The binder covers a mostly helical surface of an XRE family transcriptional regulator from Bombilactobacillus bombi, where nonpolar side chains lie among lysines and aspartates. It is a 66-residue minibinder that meets this surface with its second and third helices.

Target sequence: MTINQLLCKERKKQHLSVRKLAEIIQIKYDYFVSKSTLNYIEQPGKGIDAKLLFILIDYYQLDIVKIQNIFLAEKNKKNSHKE

Starting binder sequence: QNIEDLEKRYNELKELQKKYPNSPDGGILSLAFAFAEEALKDGDEEEFEEFLEVAEELIEKAAKKQ

A model of the two together, with the target as the first chain:
């Protein structure tokens, strides 16, 4: 499971549309994000803005250790393919 | 910004982190540093800078609550 897929899973688990999530982020974190951006970052392999990523980690209260393990696993898979 | 300036900023932020050991955002701050460190290992200066900015904002938030 990638970071992108985890973010999508968490949004759906809370029964949030991408519109509602964008509204929450804008209000709670004073950070503008569009529906298009939220849809984009939930697709596998897509880049995620660092500040947006950490806003979502904080908002969803994601397990810090789990996030770090997923991140490292993604980095290791890319390096393995280069060989 | 050159990589030497960014590494200096990283070290400064790590020292500042020690001032706020009981911050409620301490775990997420440690994660931001971990992501920055991986970006540096990968030679991705742009990603390194981005995660340092996240860490700096978290430290500033902790300082305002003190």

All structures and binding outcomes here are computational estimates, and none has been measured. Each candidate is made by editing the template, the best design so far, which is initially the starting binder. Edited positions always belong to the binder.

The first candidate is A32V+E57D. A32 in helix 2 rests on target F54, and E57 in helix 3 lies against target K51 and forms a salt bridge with it. Computed binding goes down. V32 still meets target F54, while the shorter D57 keeps the salt bridge without the packing. Binder I28 also loses target I57, and binder E47 loses its bridge to target K75, suggesting a looser fit.

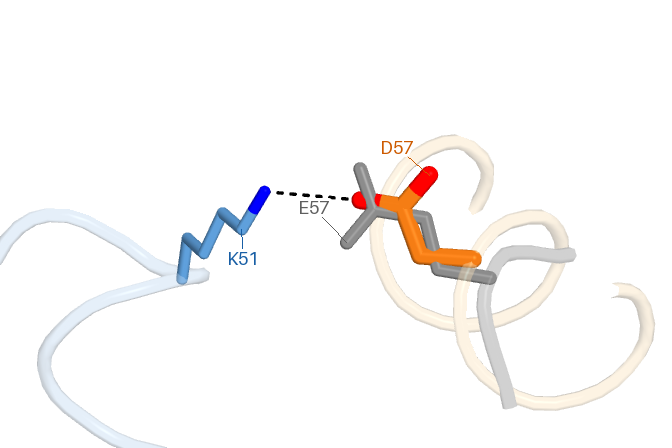
E57D beside target K51, with the old side chain in gray, the new one in orange and the target residue in blue. In every panel, a dashed line is a polar contact in that particular model; only those that persist from model to model count as bonds in the text.

In D42Q+E50W, the replaced residues are D42, which bridges to target K75 from helix 2, and E50, which grazes target A50 from helix 3. The pair is predicted to be very harmful. No reliable bound arrangement emerges, so the lost charge pair and the added bulk are only possible causes.

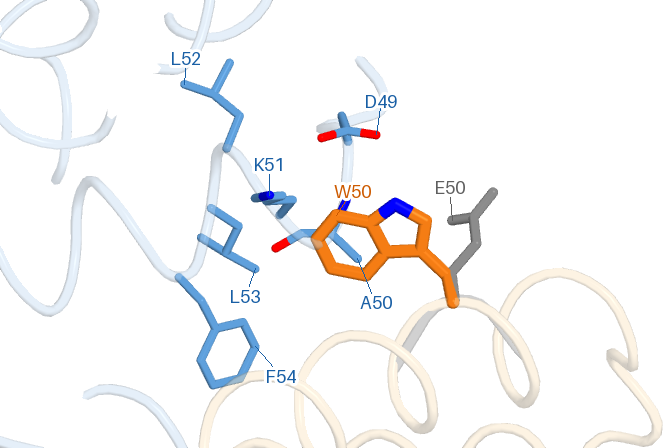
E50W, overlaid on the template's pose, with target D49 through F54.

F35W+E57D enlarges a helix 2 ring that contacts target L53, F54 and F71, and shortens the acid paired with target K51. Computed binding drops steeply, and the binder cannot be placed with confidence. The indole may fit poorly, although its effect cannot be separated from that of E57D.

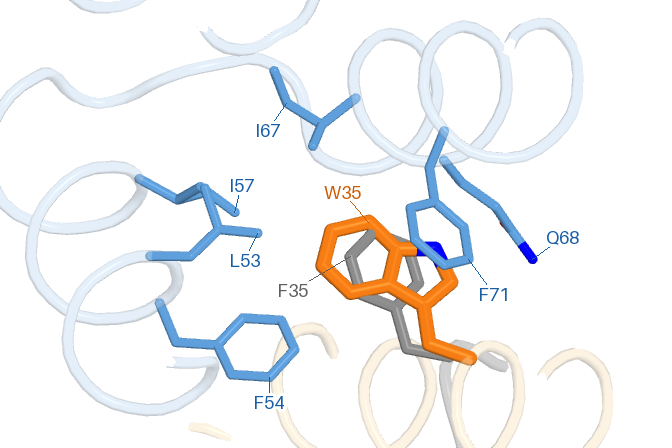
F35W among target L53, F54, I57, I67, Q68 and F71.

I28W+V54Y puts aromatic rings on both helices. I28 touches target F54, I57, D58 and I64, while binder V54 touches target A50 and F54. The edits are expected to reduce affinity greatly. The modelled complex is too uncertain to read, but one or both rings may crowd the area around target F54.

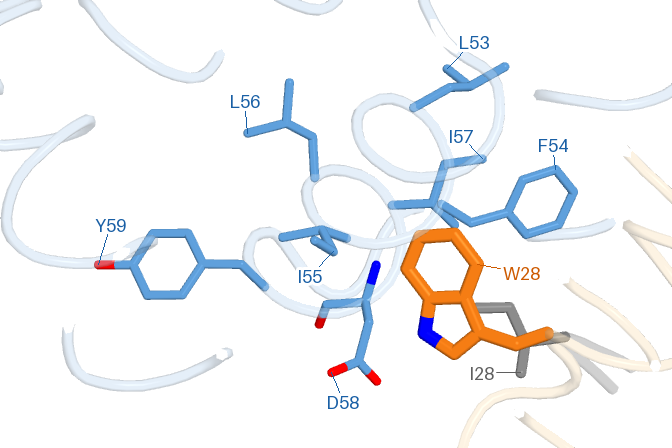
I28W, overlaid on the template's pose, with target L53 through Y59.

G27I+D42E adds a side chain where helix 2 only brushes target I64, and lengthens the acid that pairs with target K75. Computed binding falls sharply. The binder shifts, I27 meets target D58, and E42 finds no stable partner. Binder I28 and L31 lose target I57 and I67, respectively, and new contacts elsewhere apparently do not compensate.

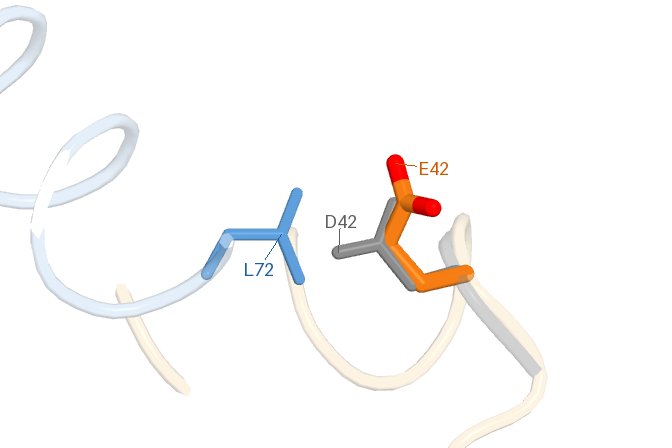
D42E near target L72, with the template overlaid on the new pose.

L31E+A32L alters neighbors in helix 2: L31 sits among target F54, I57, I64, I67 and Q68, and A32 faces target F54. This candidate is predicted to be strongly harmful and yields no dependable pose. Burying a carboxylate in largely nonpolar surroundings is a likely cost, and leucine may lack room at position 32.

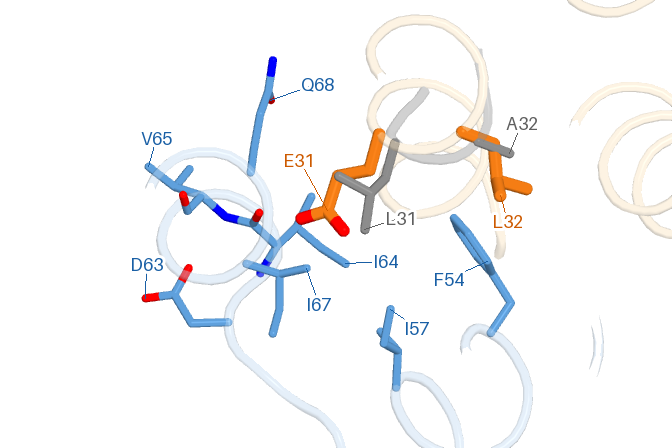
L31E+A32L, overlaid on the template's pose, with target F54, I57, I64, I67 and Q68.

F35L+E50M replaces the ring against target L53, F54 and F71, along with the glutamate skimming target A50. A large reduction in affinity is expected. L35 keeps target F54 and F71 but not L53, and binder E38 loses target F71 and L72. M50 gains packing against target D49 and A50, which seems insufficient to offset the losses along helix 2.

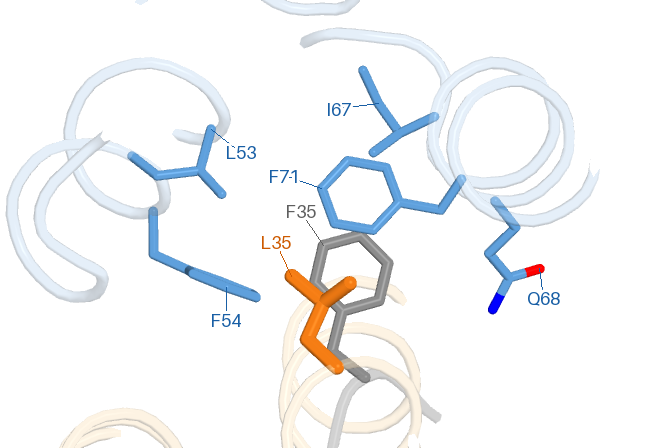
F35L with target L53, F54, I67, Q68 and F71.

F35D+F51L removes two rings adjoining target F54, of which F35 also reaches target L53 and F71, and F51 in helix 3 reaches target A50. Computed binding goes far down, leaving the binder's placement unresolved. Reduced nonpolar coverage and an acid facing a hydrophobic patch are plausible reasons.

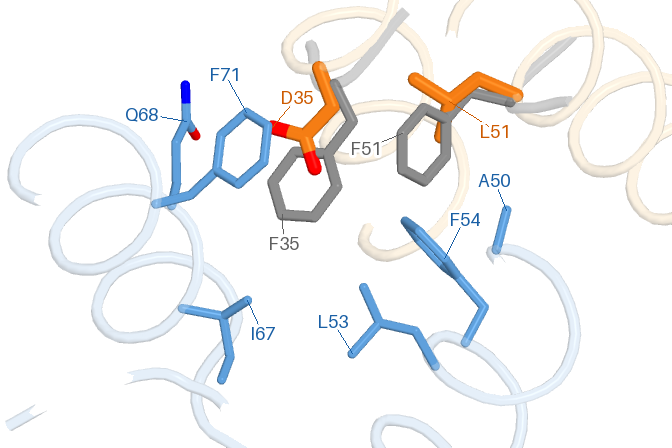
F35D+F51L, overlaid on the template's pose, with target A50, L53, F54 and F71.

D42Q+V54N substitutes amides for the partner of target K75 and for the valine on target A50 and F54. The combination is predicted to be harmful. In a shifted pose, Q42 leans on target L72 without a salt bridge, and N54 retains only target A50. Both the lost charge pair and the lost contact with target F54 may contribute.

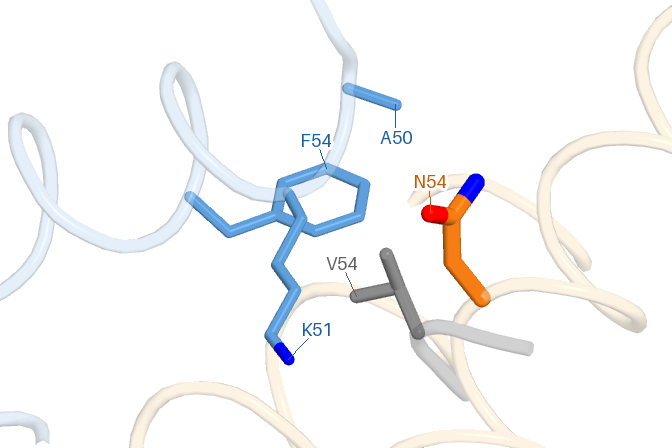
V54N with target A50, K51 and F54.

I28M+F35K changes the isoleucine on target F54, I57, D58 and I64 and the ring on target L53, F54 and F71. The pair is predicted to be harmless, with no clear gain, so the template stays. M28 preserves the isoleucine's contacts, K35 holds only target F71, and binder L31 trades target Q68 for F71, while binder E38 loses its packing. Lysine's long hydrocarbon stem may partly replace the ring, but the contacts do not fully explain this tolerance.

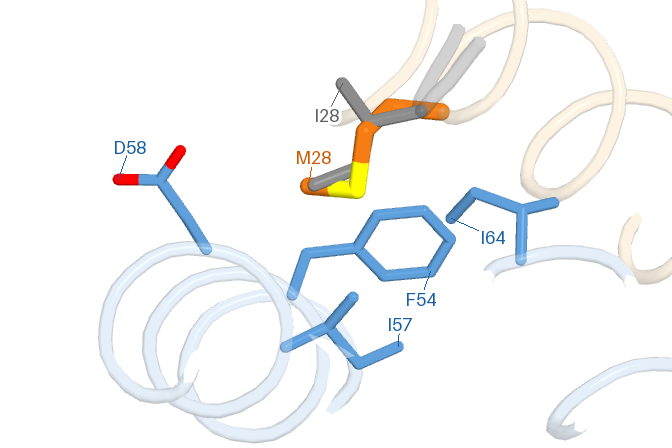
I28M with target F54, I57, D58 and I64.

G27T+E57Q edits the glycine lightly touching target I64 and the glutamate bridging to target K51. Computed binding declines. T27 now packs against target I64, but Q57 hardly reaches target K51, so the missing salt bridge may outweigh the added packing.

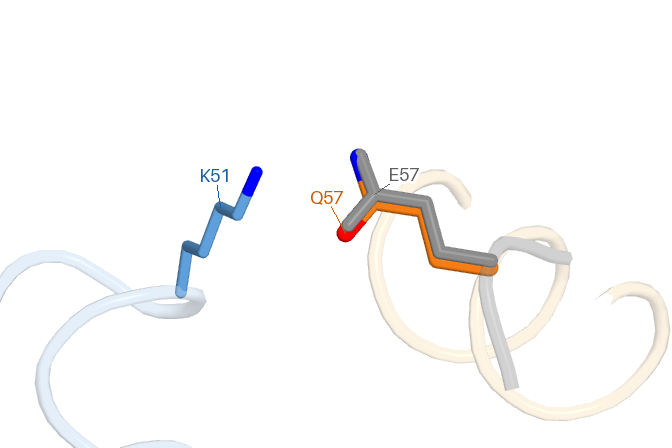
E57Q beside target K51.

F35W+E50D again places tryptophan at the position facing target L53, F54 and F71, now with a shorter acid at the marginal contact with target A50. It is expected to reduce affinity severely, and no trustworthy pose results. Both candidates containing F35W fare similarly, which casts suspicion on the larger ring without isolating it.

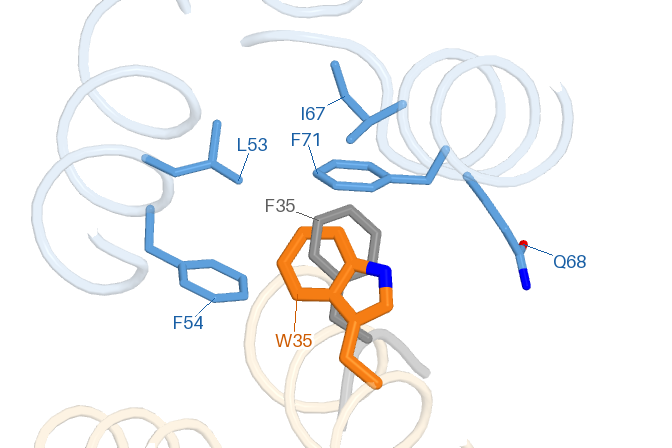
F35W with target L53, F54, I67, Q68 and F71.

I28M+F51A repeats the methionine edit at the contact with target F54, I57, D58 and I64, and removes the ring lying on target A50 and F54. Computed binding goes down markedly. A51 makes no lasting contact, the binder moves, and binder F35 loses target F54. Since I28M was tolerated alongside F35K, F51A is the likelier cause.

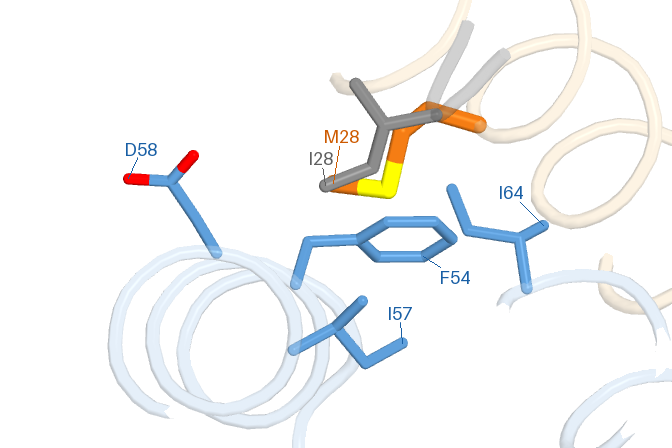
I28M shown against target F54, I57, D58 and I64.

I28H+L31N exchanges two aliphatic residues that share target F54, I57 and I64 for polar ones. The predicted effect is very harmful, with no well-defined complex. These side chains probably shed water at a cost that the nonpolar patch cannot repay.

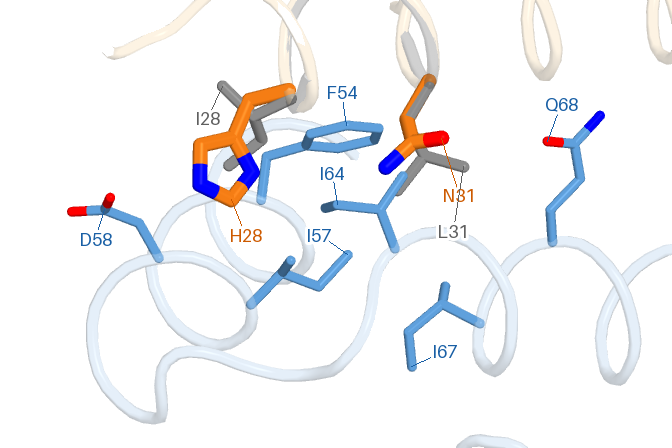
I28H+L31N, overlaid on the template's pose, with target F54, I57, D58, I64, I67 and Q68.

D42A+F51W removes the acid paired with target K75 and enlarges the ring on target A50 and F54. Computed binding drops heavily. The bound geometry is uncertain, so the lost charge and a poorly fitting indole cannot be told apart as causes.

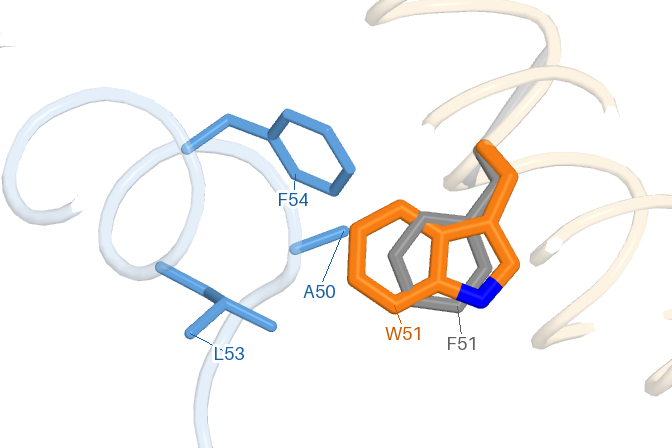
F51W with target A50, L53 and F54.

I28Y+A34T acts on helix 2, where I28 contacts target F54, I57, D58 and I64 and A34 just reaches target Q68. Computed binding goes up, and this candidate becomes the template. Y28 packs against target F54, D58 and I64 and hydrogen bonds to D58, T34 settles on target Q68, and binder F51 gains target L53. Binder D25 also no longer lies near the like charge of target D58. Tyrosine plausibly suits this border between nonpolar and acidic surface, though either edit may supply the gain.

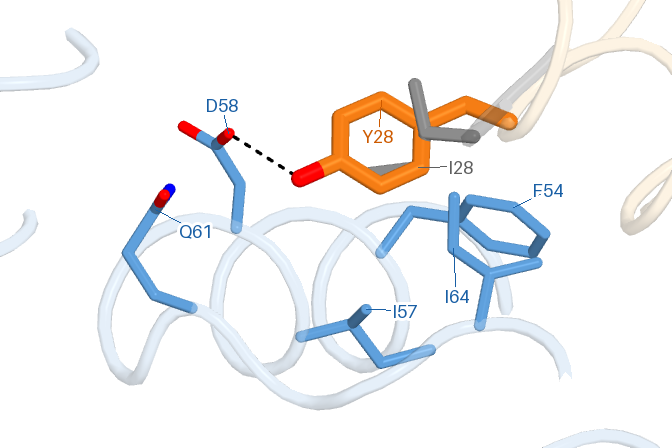
I28Y with target F54, I57, D58, Q61 and I64.

On the new template, Y28D+A32F replaces the tyrosine bonded to target D58 and the alanine against target F54. The edits are predicted to be highly harmful, and the binder has no reliable placement. Aspartate may repel target D58, and phenylalanine may overfill the space that a methyl group occupied.

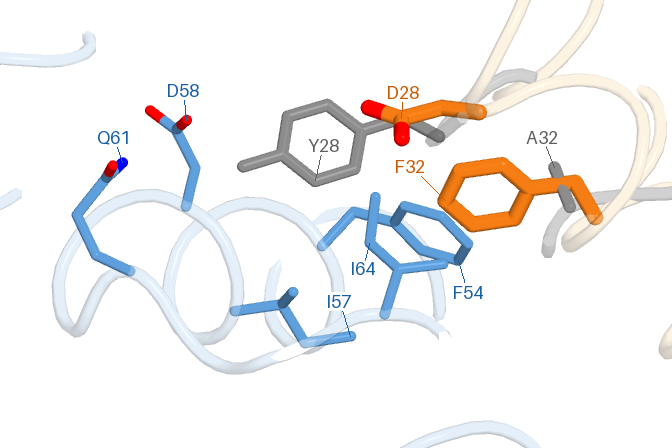
Y28D+A32F, overlaid on the template's pose, with target F54, I57, D58, Q61 and I64.

Y28F+T34V takes the hydroxyls from the residues contacting target D58 and Q68. Computed binding is essentially unchanged, and the template keeps Y28 and T34. The hydrogen bond disappears, but F28 adds target I57, V34 adds target F71, and binder L31 regains target I67. Extra nonpolar packing may balance the lost bond, which appears dispensable here.

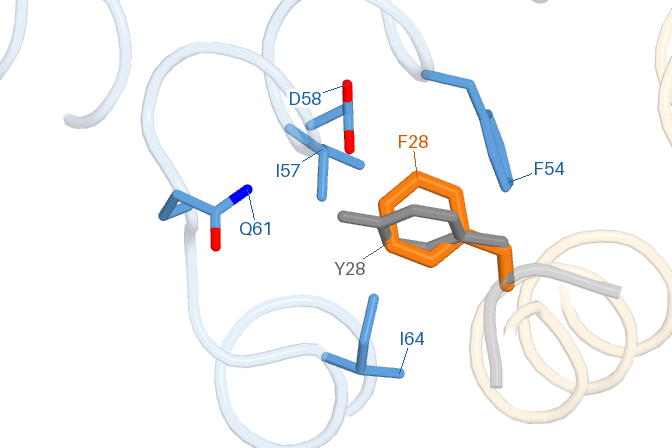
Y28F with target F54, I57, D58, Q61 and I64.

E50Q+L58Y edits helix 3, where the template's E50 lies near the like charge of target D49 and L58 has no consistent target contact. The pair is expected to enhance affinity and is carried forward. Q50 hydrogen bonds to the backbone of target A50, Y58 reaches target F54, and binder V54 gains target K51. Relief of repulsion and wider aromatic coverage are both plausible contributors.

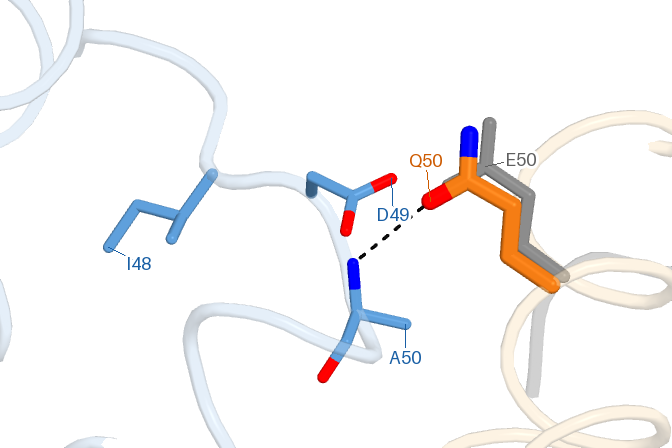
E50Q with target I48, D49 and A50.

The best design overall is I28Y+A34T+E50Q+L58Y. Its computed binding is far above that of the starting binder, and its interface is predicted with confidence.

Final binder sequence: QNIEDLEKRYNELKELQKKYPNSPDGGYLSLAFTFAEEALKDGDEEEFEQFLEVAEEYIEKAAKKQ

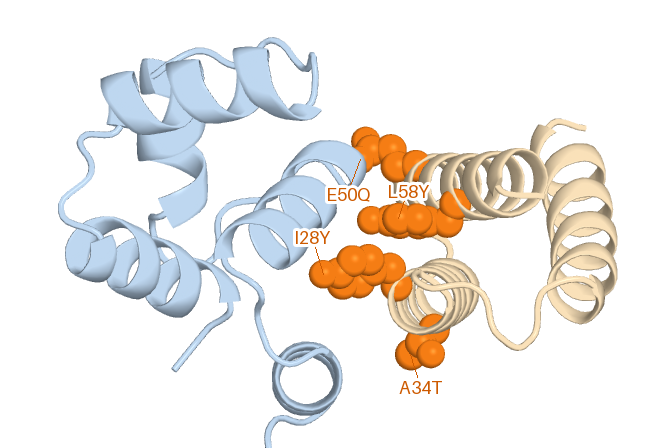
The final complex, with the target in pale blue, the binder in pale orange and side chains that differ from the start as orange spheres.

The predictions favor a binder that surrounds target F54 with nonpolar and aromatic side chains, here from binder positions 28, 31, 32, 35, 51, 54 and 58. Position 28 does best in designs with tyrosine or phenylalanine, accompanied by threonine or valine at 34 against target Q68. The favored designs keep leucine at 31, a small alanine at 32, valine at 54 and phenylalanine at 35 and 51, although lysine at 35 is tolerated alongside M28. At the rim, they retain binder D42 and E47 opposite target K75 and binder E57 opposite target K51, and the best adds a neutral glutamine at 50, near target D49, together with tyrosine at 58.

Because every candidate carries paired edits, the cautions for single positions are inferences. The predictions argue against tryptophan at 28, 35, 50 or 51, against acids or short polar side chains facing the nonpolar patch, against shrinking binder F51 or enlarging binder A32, and against disturbing the salt bridges to the target's lysines.